The target was a SinR family protein from Bacteria candidate phyla.

Target sequence: MKKTYLISYDLGMPETSTDYAKLISHIKSLGTWATPLKSQWFVVSEKTTSEIRTELQNFIDANDKILVIDVTKDAWATWGIDKAVTSWMKDNI

Starting nanobody, numbered sequentially along the chain: QVQLVESGGGLVQAGGSLRLSCTASGRTSSLYSMAWFRQAPGKEREFLATVILSDGRTYYMDSVKGRFTISRDKGKNTVYLQMDSLKPEDTAVYYCTADKLYGPGYDYWGQGTQVTVSS

All structures were modelled, and every statement about binding is a prediction drawn from the computed interface, not a measurement.

## Mutant 1

The nanobody's mutations were arginine 57 to proline, leucine 101 to phenylalanine and proline 104 to methionine. In CDR2, Arg57 had hydrogen-bonded to the target backbone at Glu15 and Ser17. In CDR3, Leu101 had grazed target Trp33 and Thr35, and Pro104 had rested against target Ala84, Val85 and Trp88.

The combination was predicted to impair binding. No reliable complex emerged, possibly because proline cannot donate arginine's hydrogen bonds.

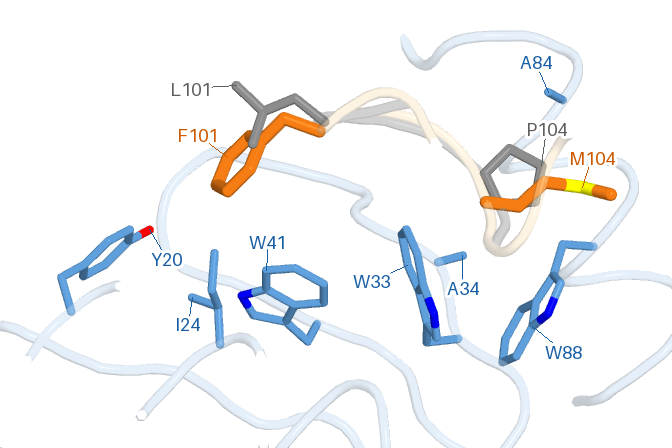
Proline 104 to methionine and leucine 101 to phenylalanine near target Trp33, Ala84 and Trp88, with old side chains gray, new ones orange and target residues blue. The close-ups each come from a single predicted structure, whose polar contacts are dashed; only those that persist from model to model count as bonds in the text.

## Mutant 2

The starting design received arginine 57 to lysine, leucine 101 to histidine and glycine 103 to asparagine. Arg57 had held the target's Glu15–Ser17 loop, Leu101 had made only marginal contact, and Gly103 had hydrogen-bonded through its backbone to target Thr35.

Predicted affinity was far lower. Without a dependable binding pose, the loss could not be traced to any one mutation.

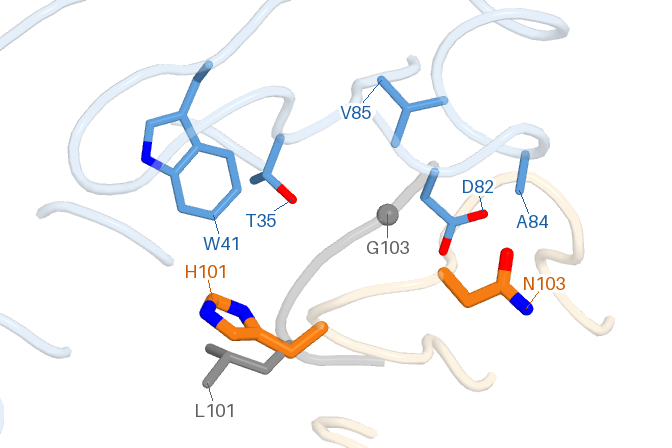
Glycine 103 to asparagine and leucine 101 to histidine, overlaid on the earlier pose near target Thr35, Asp82 and Val85.

## Mutant 3

This mutant combined isoleucine 52 to methionine, arginine 57 to valine, aspartate 99 to tryptophan and tyrosine 102 to glutamine. Ile52 and Arg57 had both touched target Ala21, Asp99 had formed a salt bridge with target Lys28, and Tyr102 had leaned on target Thr35 and Lys38.

It was predicted to bind much more weakly and could not be placed reliably. Removing both the salt bridge and arginine's hydrogen bonds was a plausible cause.

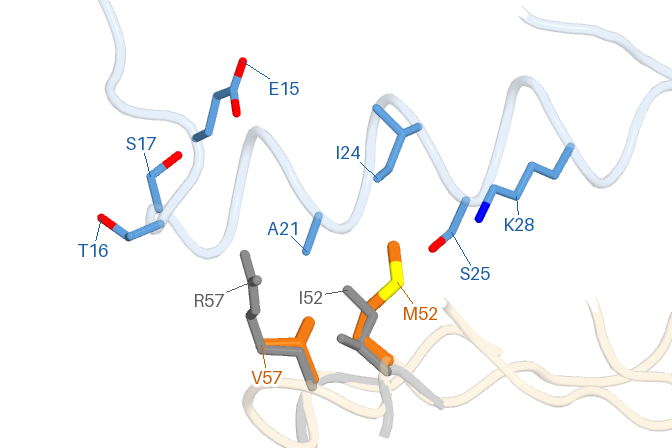
Arginine 57 to valine and isoleucine 52 to methionine, overlaid on the earlier pose near target Glu15, Ser17 and Ala21.

## Mutant 4

Both mutations lay in CDR3: leucine 101 to valine and glycine 103 to serine. Leu101 had brushed target Trp33 and Thr35, while Gly103 had paired with the backbone of that threonine.

Predicted affinity fell sharply, leaving the pose uncertain. The loop's shape may have shifted, though no contacts were available to show it.

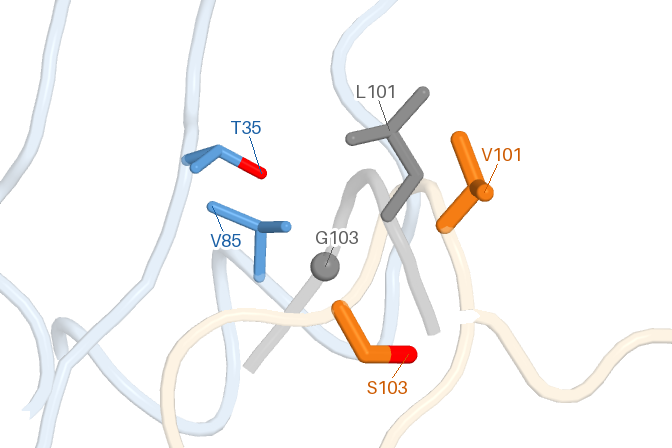
Glycine 103 to serine and leucine 101 to valine, overlaid on the earlier pose beside target Thr35 and Val85.

## Mutant 5

Next came serine 33 to alanine, leucine 101 to arginine, tyrosine 102 to proline and glycine 105 to proline. Ser33, in CDR1, had hydrogen-bonded to target Lys28. Leu101 and Tyr102 had lain by target Thr35, and Gly105 had paired with the backbone of target Trp33.

Weaker binding was predicted, with no convincing pose. Prolines restrict the backbone and lack an amide hydrogen, so they may have disrupted CDR3's pairing with the target.

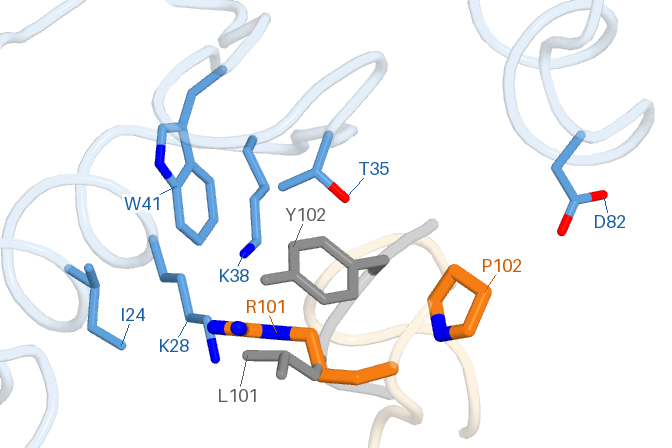
Leucine 101 to arginine and tyrosine 102 to proline, overlaid on the earlier pose near target Thr35, Lys38 and Asp82.

## Mutant 6

The mutations were isoleucine 52 to tyrosine, glycine 103 to arginine, glycine 105 to serine and tyrosine 106 to tryptophan. Ile52 had touched target Ala21, and the glycines had bonded to the target backbone at Thr35 and Trp33. Tyr106 had packed against target Lys28 and Trp33, hydrogen-bonding to the lysine's backbone.

This mutant was predicted to bind far more tightly and became the best design so far. Tyr52 added packing on target Ile24 and a hydrogen bond to target Ser25. Ser105 kept the backbone pairing and added a hydrogen bond to target Thr32. Trp106 lay against target Lys28, and Pro104 gained contact with target Ala34, although Arg103 lost the Thr35 bonds. The new hydroxyl groups and broader packing probably outweighed the lost contacts, but no single mutation could be credited.

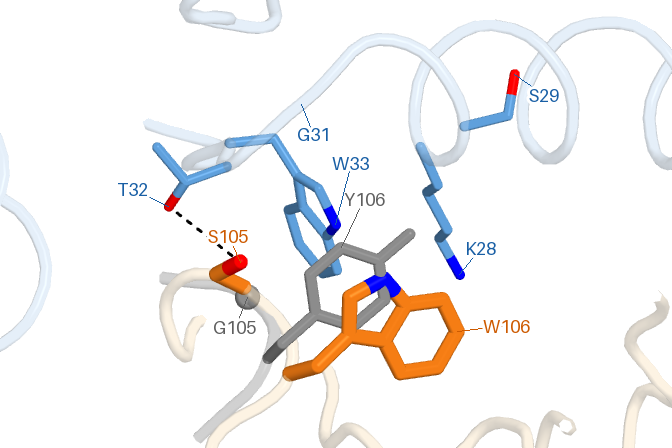
Tyrosine 106 to tryptophan and glycine 105 to serine beside target Lys28, Thr32 and Trp33.

## Mutant 7

Two positions returned to their starting residues: tyrosine 52 to isoleucine and tryptophan 106 to tyrosine. Tyr52 had engaged target Ala21, Ile24 and Ser25, and Trp106 had covered target Lys28.

Against mutant 6, predicted affinity was much lower, and the pose became unreliable. Arg103 and Ser105 apparently needed at least one of the replaced residues.

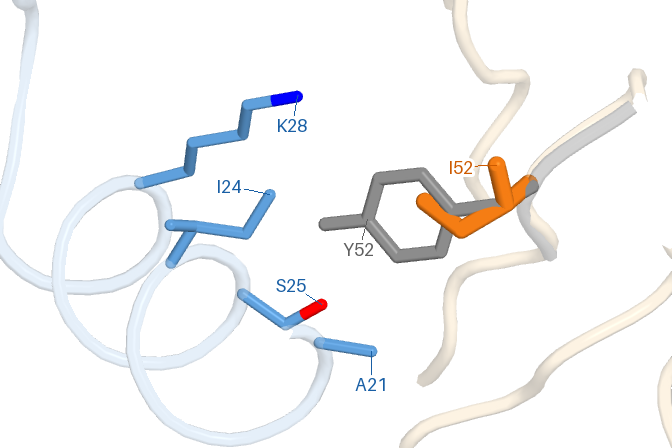
Tyrosine 52 to isoleucine near target Ala21, Ile24 and Ser25.

## Mutant 8

The only mutation was tryptophan 106 to methionine, at the residue lying against target Lys28.

It was predicted to impair binding severely, and no credible pose remained. A flexible methionine probably could not replace the broad ring, which suits a lysine's hydrocarbon stem and may also brace CDR3.

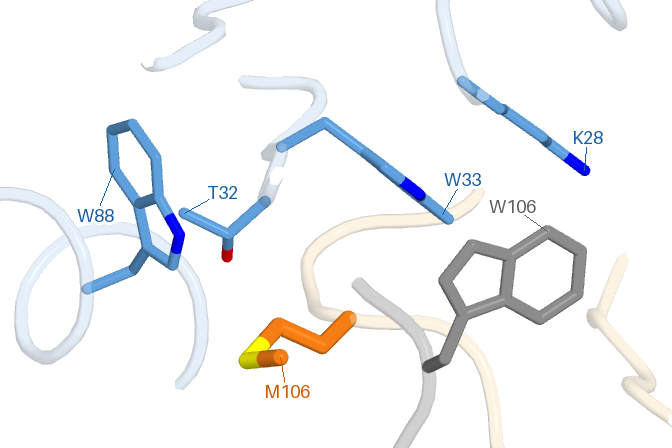
Tryptophan 106 to methionine near target Lys28, Thr32 and Trp33.

## Mutant 9

This mutant changed serine 54 to arginine, at a CDR2 position with no consistent target contact.

Predicted affinity was essentially unchanged, and mutant 6 remained the best design so far. The arginine found no steady partner either, which likely explained the neutral result.

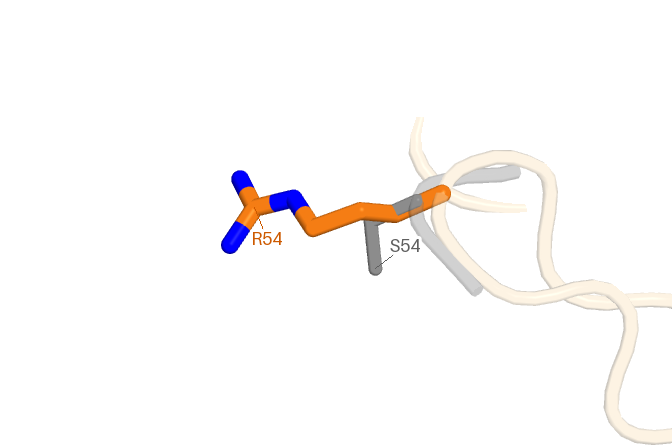
Serine 54 to arginine, with no target residue close enough to draw.

## Mutant 10

In CDR1, the mutation was methionine 34 to valine. Met34 had made no lasting contact with the target.

The change was predicted to improve binding and was carried forward. Val34 also stayed clear of the target, so contacts did not explain the gain. This position usually faces the nanobody's core, where it could influence how the loops sit.

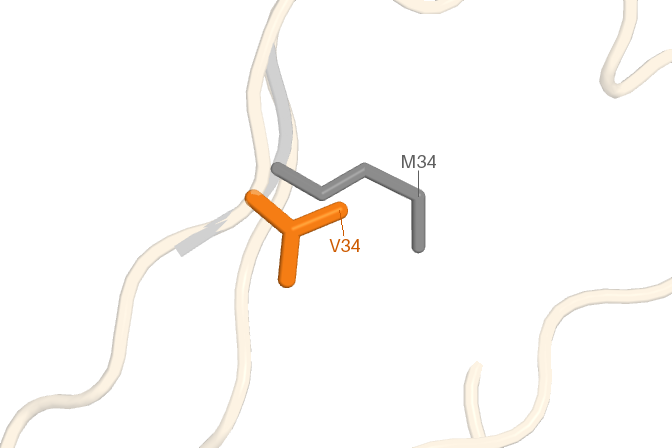
Methionine 34 to valine, with no target residue near enough to show.

## Mutant 11

Tyrosine 52 to isoleucine was combined with aspartate 99 to threonine and serine 105 to glycine. The old side chains had bonded to target Ser25, Lys28 and Thr32, respectively.

Binding was predicted to be far weaker than for mutant 10, with no trustworthy pose. Stripping polar anchors from both CDR2 and CDR3 probably cost too much.

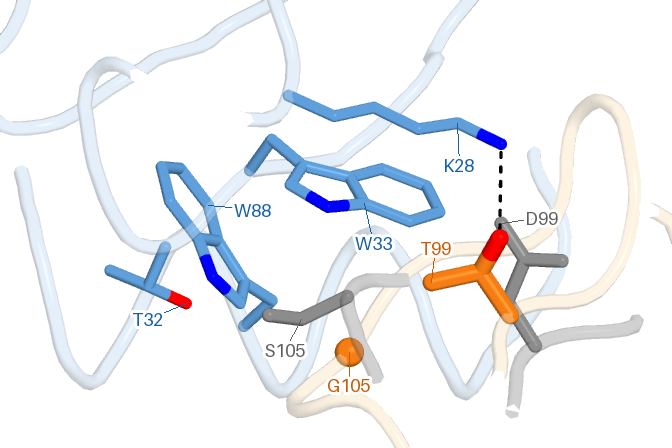
Serine 105 to glycine and aspartate 99 to threonine near target Lys28, Thr32 and Trp33.

## Mutant 12

The mutations were tyrosine 32 to aspartate, threonine 50 to valine and tyrosine 102 to histidine. All replaced glancing contacts: Tyr32 with target Ile24 and Lys28, Thr50 with target Ser25, and Tyr102 with target Thr35.

Predicted affinity was higher, making this the best design so far. Asp32 formed a salt bridge with target Lys28, which was already paired with the nanobody's Asp99. Val50 and His102 remained peripheral, and Tyr52 lost its packing on target Ala21. The added charge pairing was the likeliest reason, although it was not tested alone.

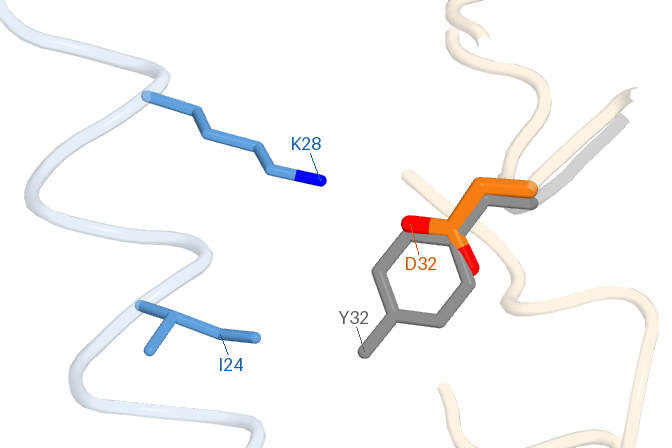
Tyrosine 32 to aspartate beside target Ile24 and Lys28.

## Mutant 13

Arginine 103 to lysine was paired with proline 104 to valine. Arg103 had skimmed target Trp33 and Ala84, while Pro104 had nestled among target Ala34, Ala84, Val85 and Trp88.

The pair was predicted to impair binding. Lys103 restored backbone hydrogen bonding to target Thr35, but Val104 lost contact with target Ala34. Proline's rigid ring may have fitted this hydrophobic patch better, and the regained bonds were not enough to compensate.

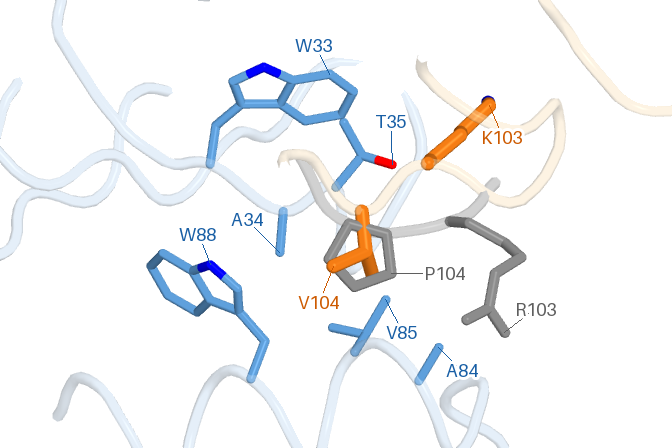
Proline 104 to valine and arginine 103 to lysine near target Ala34, Thr35, Val85 and Trp88.

## Mutant 14

This mutant carried serine 33 to tyrosine, tyrosine 52 to arginine and arginine 57 to lysine. Ser33 had been just within reach of target Lys28, and Tyr52 had engaged target Ile24 and Ser25. Arg57 had bonded to the target backbone at Glu15, Thr16 and Ser17.

Predicted affinity was lower than for mutant 12. Tyr33 packed against target Lys28, but Arg52 made only faint contacts, and Lys57 bonded to target Thr16 and Thr18 while releasing Glu15 and Ser17. The loss probably came from CDR2, where lysine's amine could not span the loop as arginine's guanidinium had, and the tyrosine's contacts were gone.

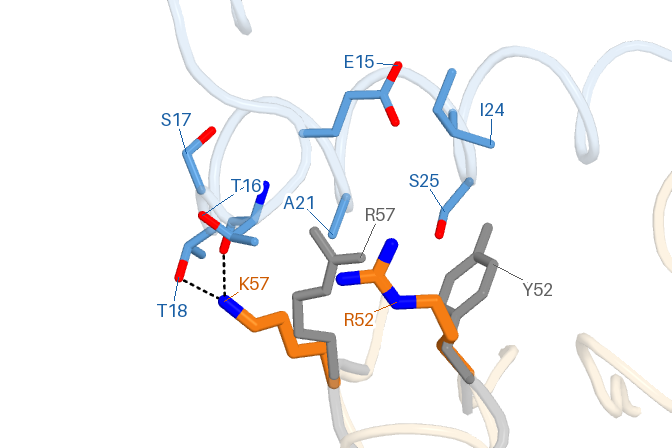
Arginine 57 to lysine and tyrosine 52 to arginine near target Glu15, Thr16, Thr18 and Ile24.

## Mutant 15

Here tyrosine 52 to isoleucine accompanied tryptophan 106 to glutamate. The rings had lain against target Ile24 and Lys28, respectively.

Much weaker binding was predicted, and the complex could not be modelled with confidence. Any attraction between the glutamate and the lysine apparently failed to offset the loss of both aromatics.

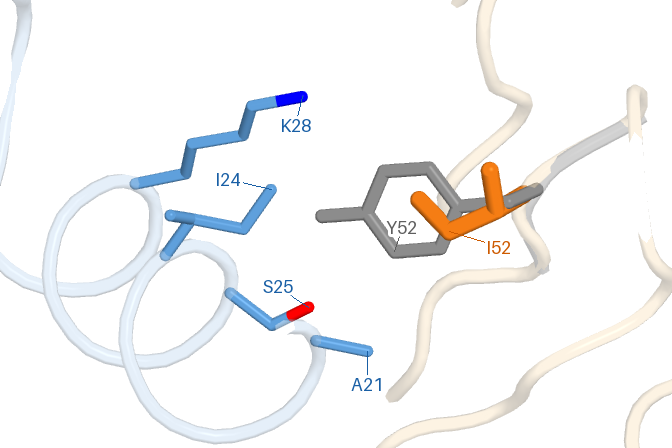
Tyrosine 52 to isoleucine, overlaid on the earlier pose near target Ile24, Ser25 and Lys28.

## Mutant 16

The mutations were tyrosine 52 to isoleucine and aspartate 99 to glutamate. Tyr52 had hydrogen-bonded to target Ser25, while Asp99 had paired with target Lys28 and touched target Trp33.

Predicted affinity dropped steeply, with no settled pose. Glutamate kept the charge, so the cause could have been its extra length, the missing tyrosine or both.

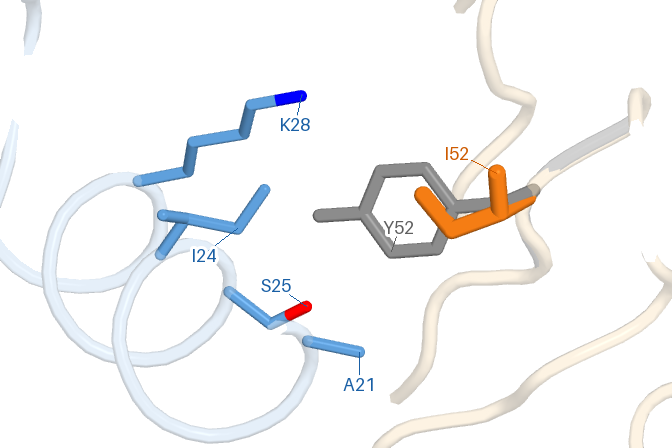
Tyrosine 52 to isoleucine, superimposed on the earlier pose beside target Ala21, Ile24 and Ser25.

## Mutant 17

Aspartate 32 to glutamate was joined by serine 105 to tryptophan. Asp32 had bridged to target Lys28, and Ser105 had fitted closely against target Thr32 and Trp33.

The mutant was predicted to bind far more weakly and lacked a reliable pose. Tryptophan was probably too bulky where the two backbones met, though the longer acid may have contributed.

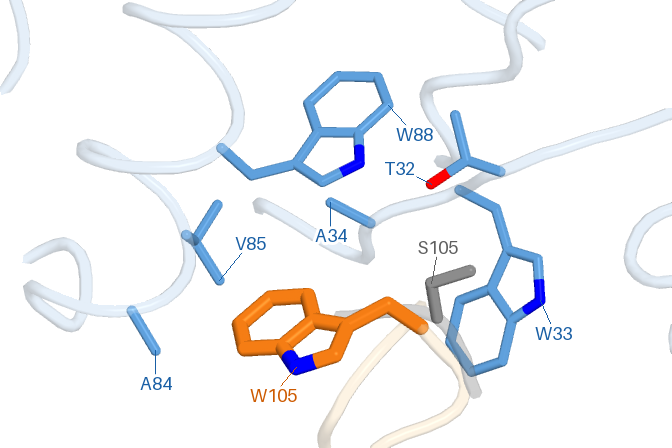
Serine 105 to tryptophan, overlaid on the earlier pose near target Thr32, Trp33 and Trp88.

## Mutant 18

Serine 54 to arginine was combined with arginine 103 to histidine. Ser54 had stayed clear of the target, and Arg103 had only grazed target Trp33 and Ala84.

These mutations were predicted to improve binding over mutant 12, and both were kept. His103 packed against target Ala84, while Arg54 again made no steady contact. Since Arg54 alone had been neutral in an earlier background, the compact histidine ring was the more likely contributor.

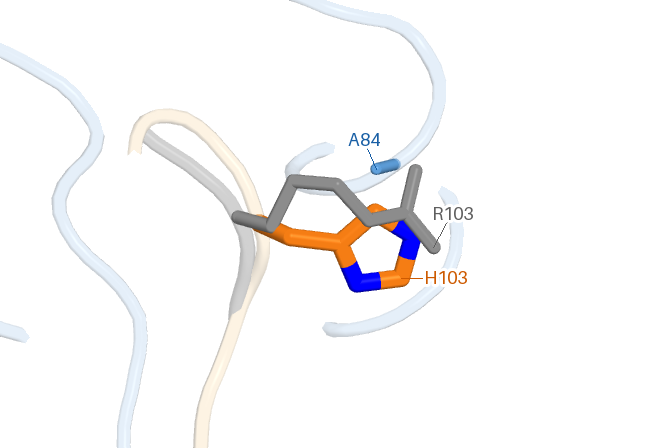
Arginine 103 to histidine beside target Ala84.

## Mutant 19

The mutations were proline 104 to valine and tryptophan 106 to phenylalanine. Pro104 had occupied the hydrophobic patch around target Val85 and Trp88, and Trp106 had rested on target Lys28.

Predicted affinity was far lower, and no dependable pose was found. A more flexible loop and a smaller ring may both have loosened CDR3's fit.

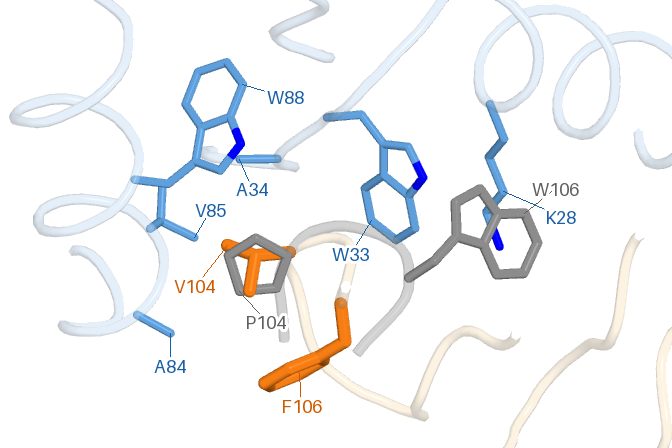
Proline 104 to valine and tryptophan 106 to phenylalanine near target Lys28, Ala34 and Trp88.

## The final design and what the predictions favored

Mutant 18 was the best design overall, with a confidently modelled interface and far higher predicted affinity than the start. It carried Asp32, Val34, Val50, Tyr52, Arg54, His102, His103, Ser105 and Trp106.

Final sequence: QVQLVESGGGLVQAGGSLRLSCTASGRTSSLDSVAWFRQAPGKEREFLAVVYLRDGRTYYMDSVKGRFTISRDKGKNTVYLQMDSLKPEDTAVYYCTADKLHHPSWDYWGQGTQVTVSS

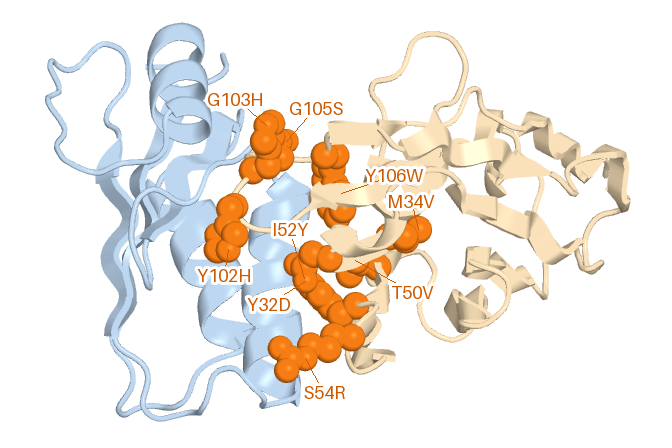
The final complex, with the target pale blue, the nanobody pale orange and side chains that differ from the start as orange spheres.

The predictions favored surrounding target Lys28 with short acids at nanobody positions 32 and 99 and a tryptophan at 106. Along the same target helix, they favored the nanobody's Tyr52 for packing on Ile24 and bonding to Ser25. The unchanged Tyr59 also lay on this helix, hydrogen-bonding to target His26, while Arg57 held the backbone of the target's Glu15–Ser17 loop.

In CDR3, the preferred arrangement was a compact histidine at 103 against target Ala84, a proline at 104 in the target's Ala34, Ala84, Val85 and Trp88 patch, and a small serine at 105 bonding to target Thr32 and Trp33. Away from the interface, valine was favored over methionine at 34.

The predictions argued against smaller side chains at 106, bulk or proline at 105, and replacing Tyr52, Arg57, Asp99 or Pro104. Of these warnings, only methionine at 106 was tested alone, and the rest came from combined mutations.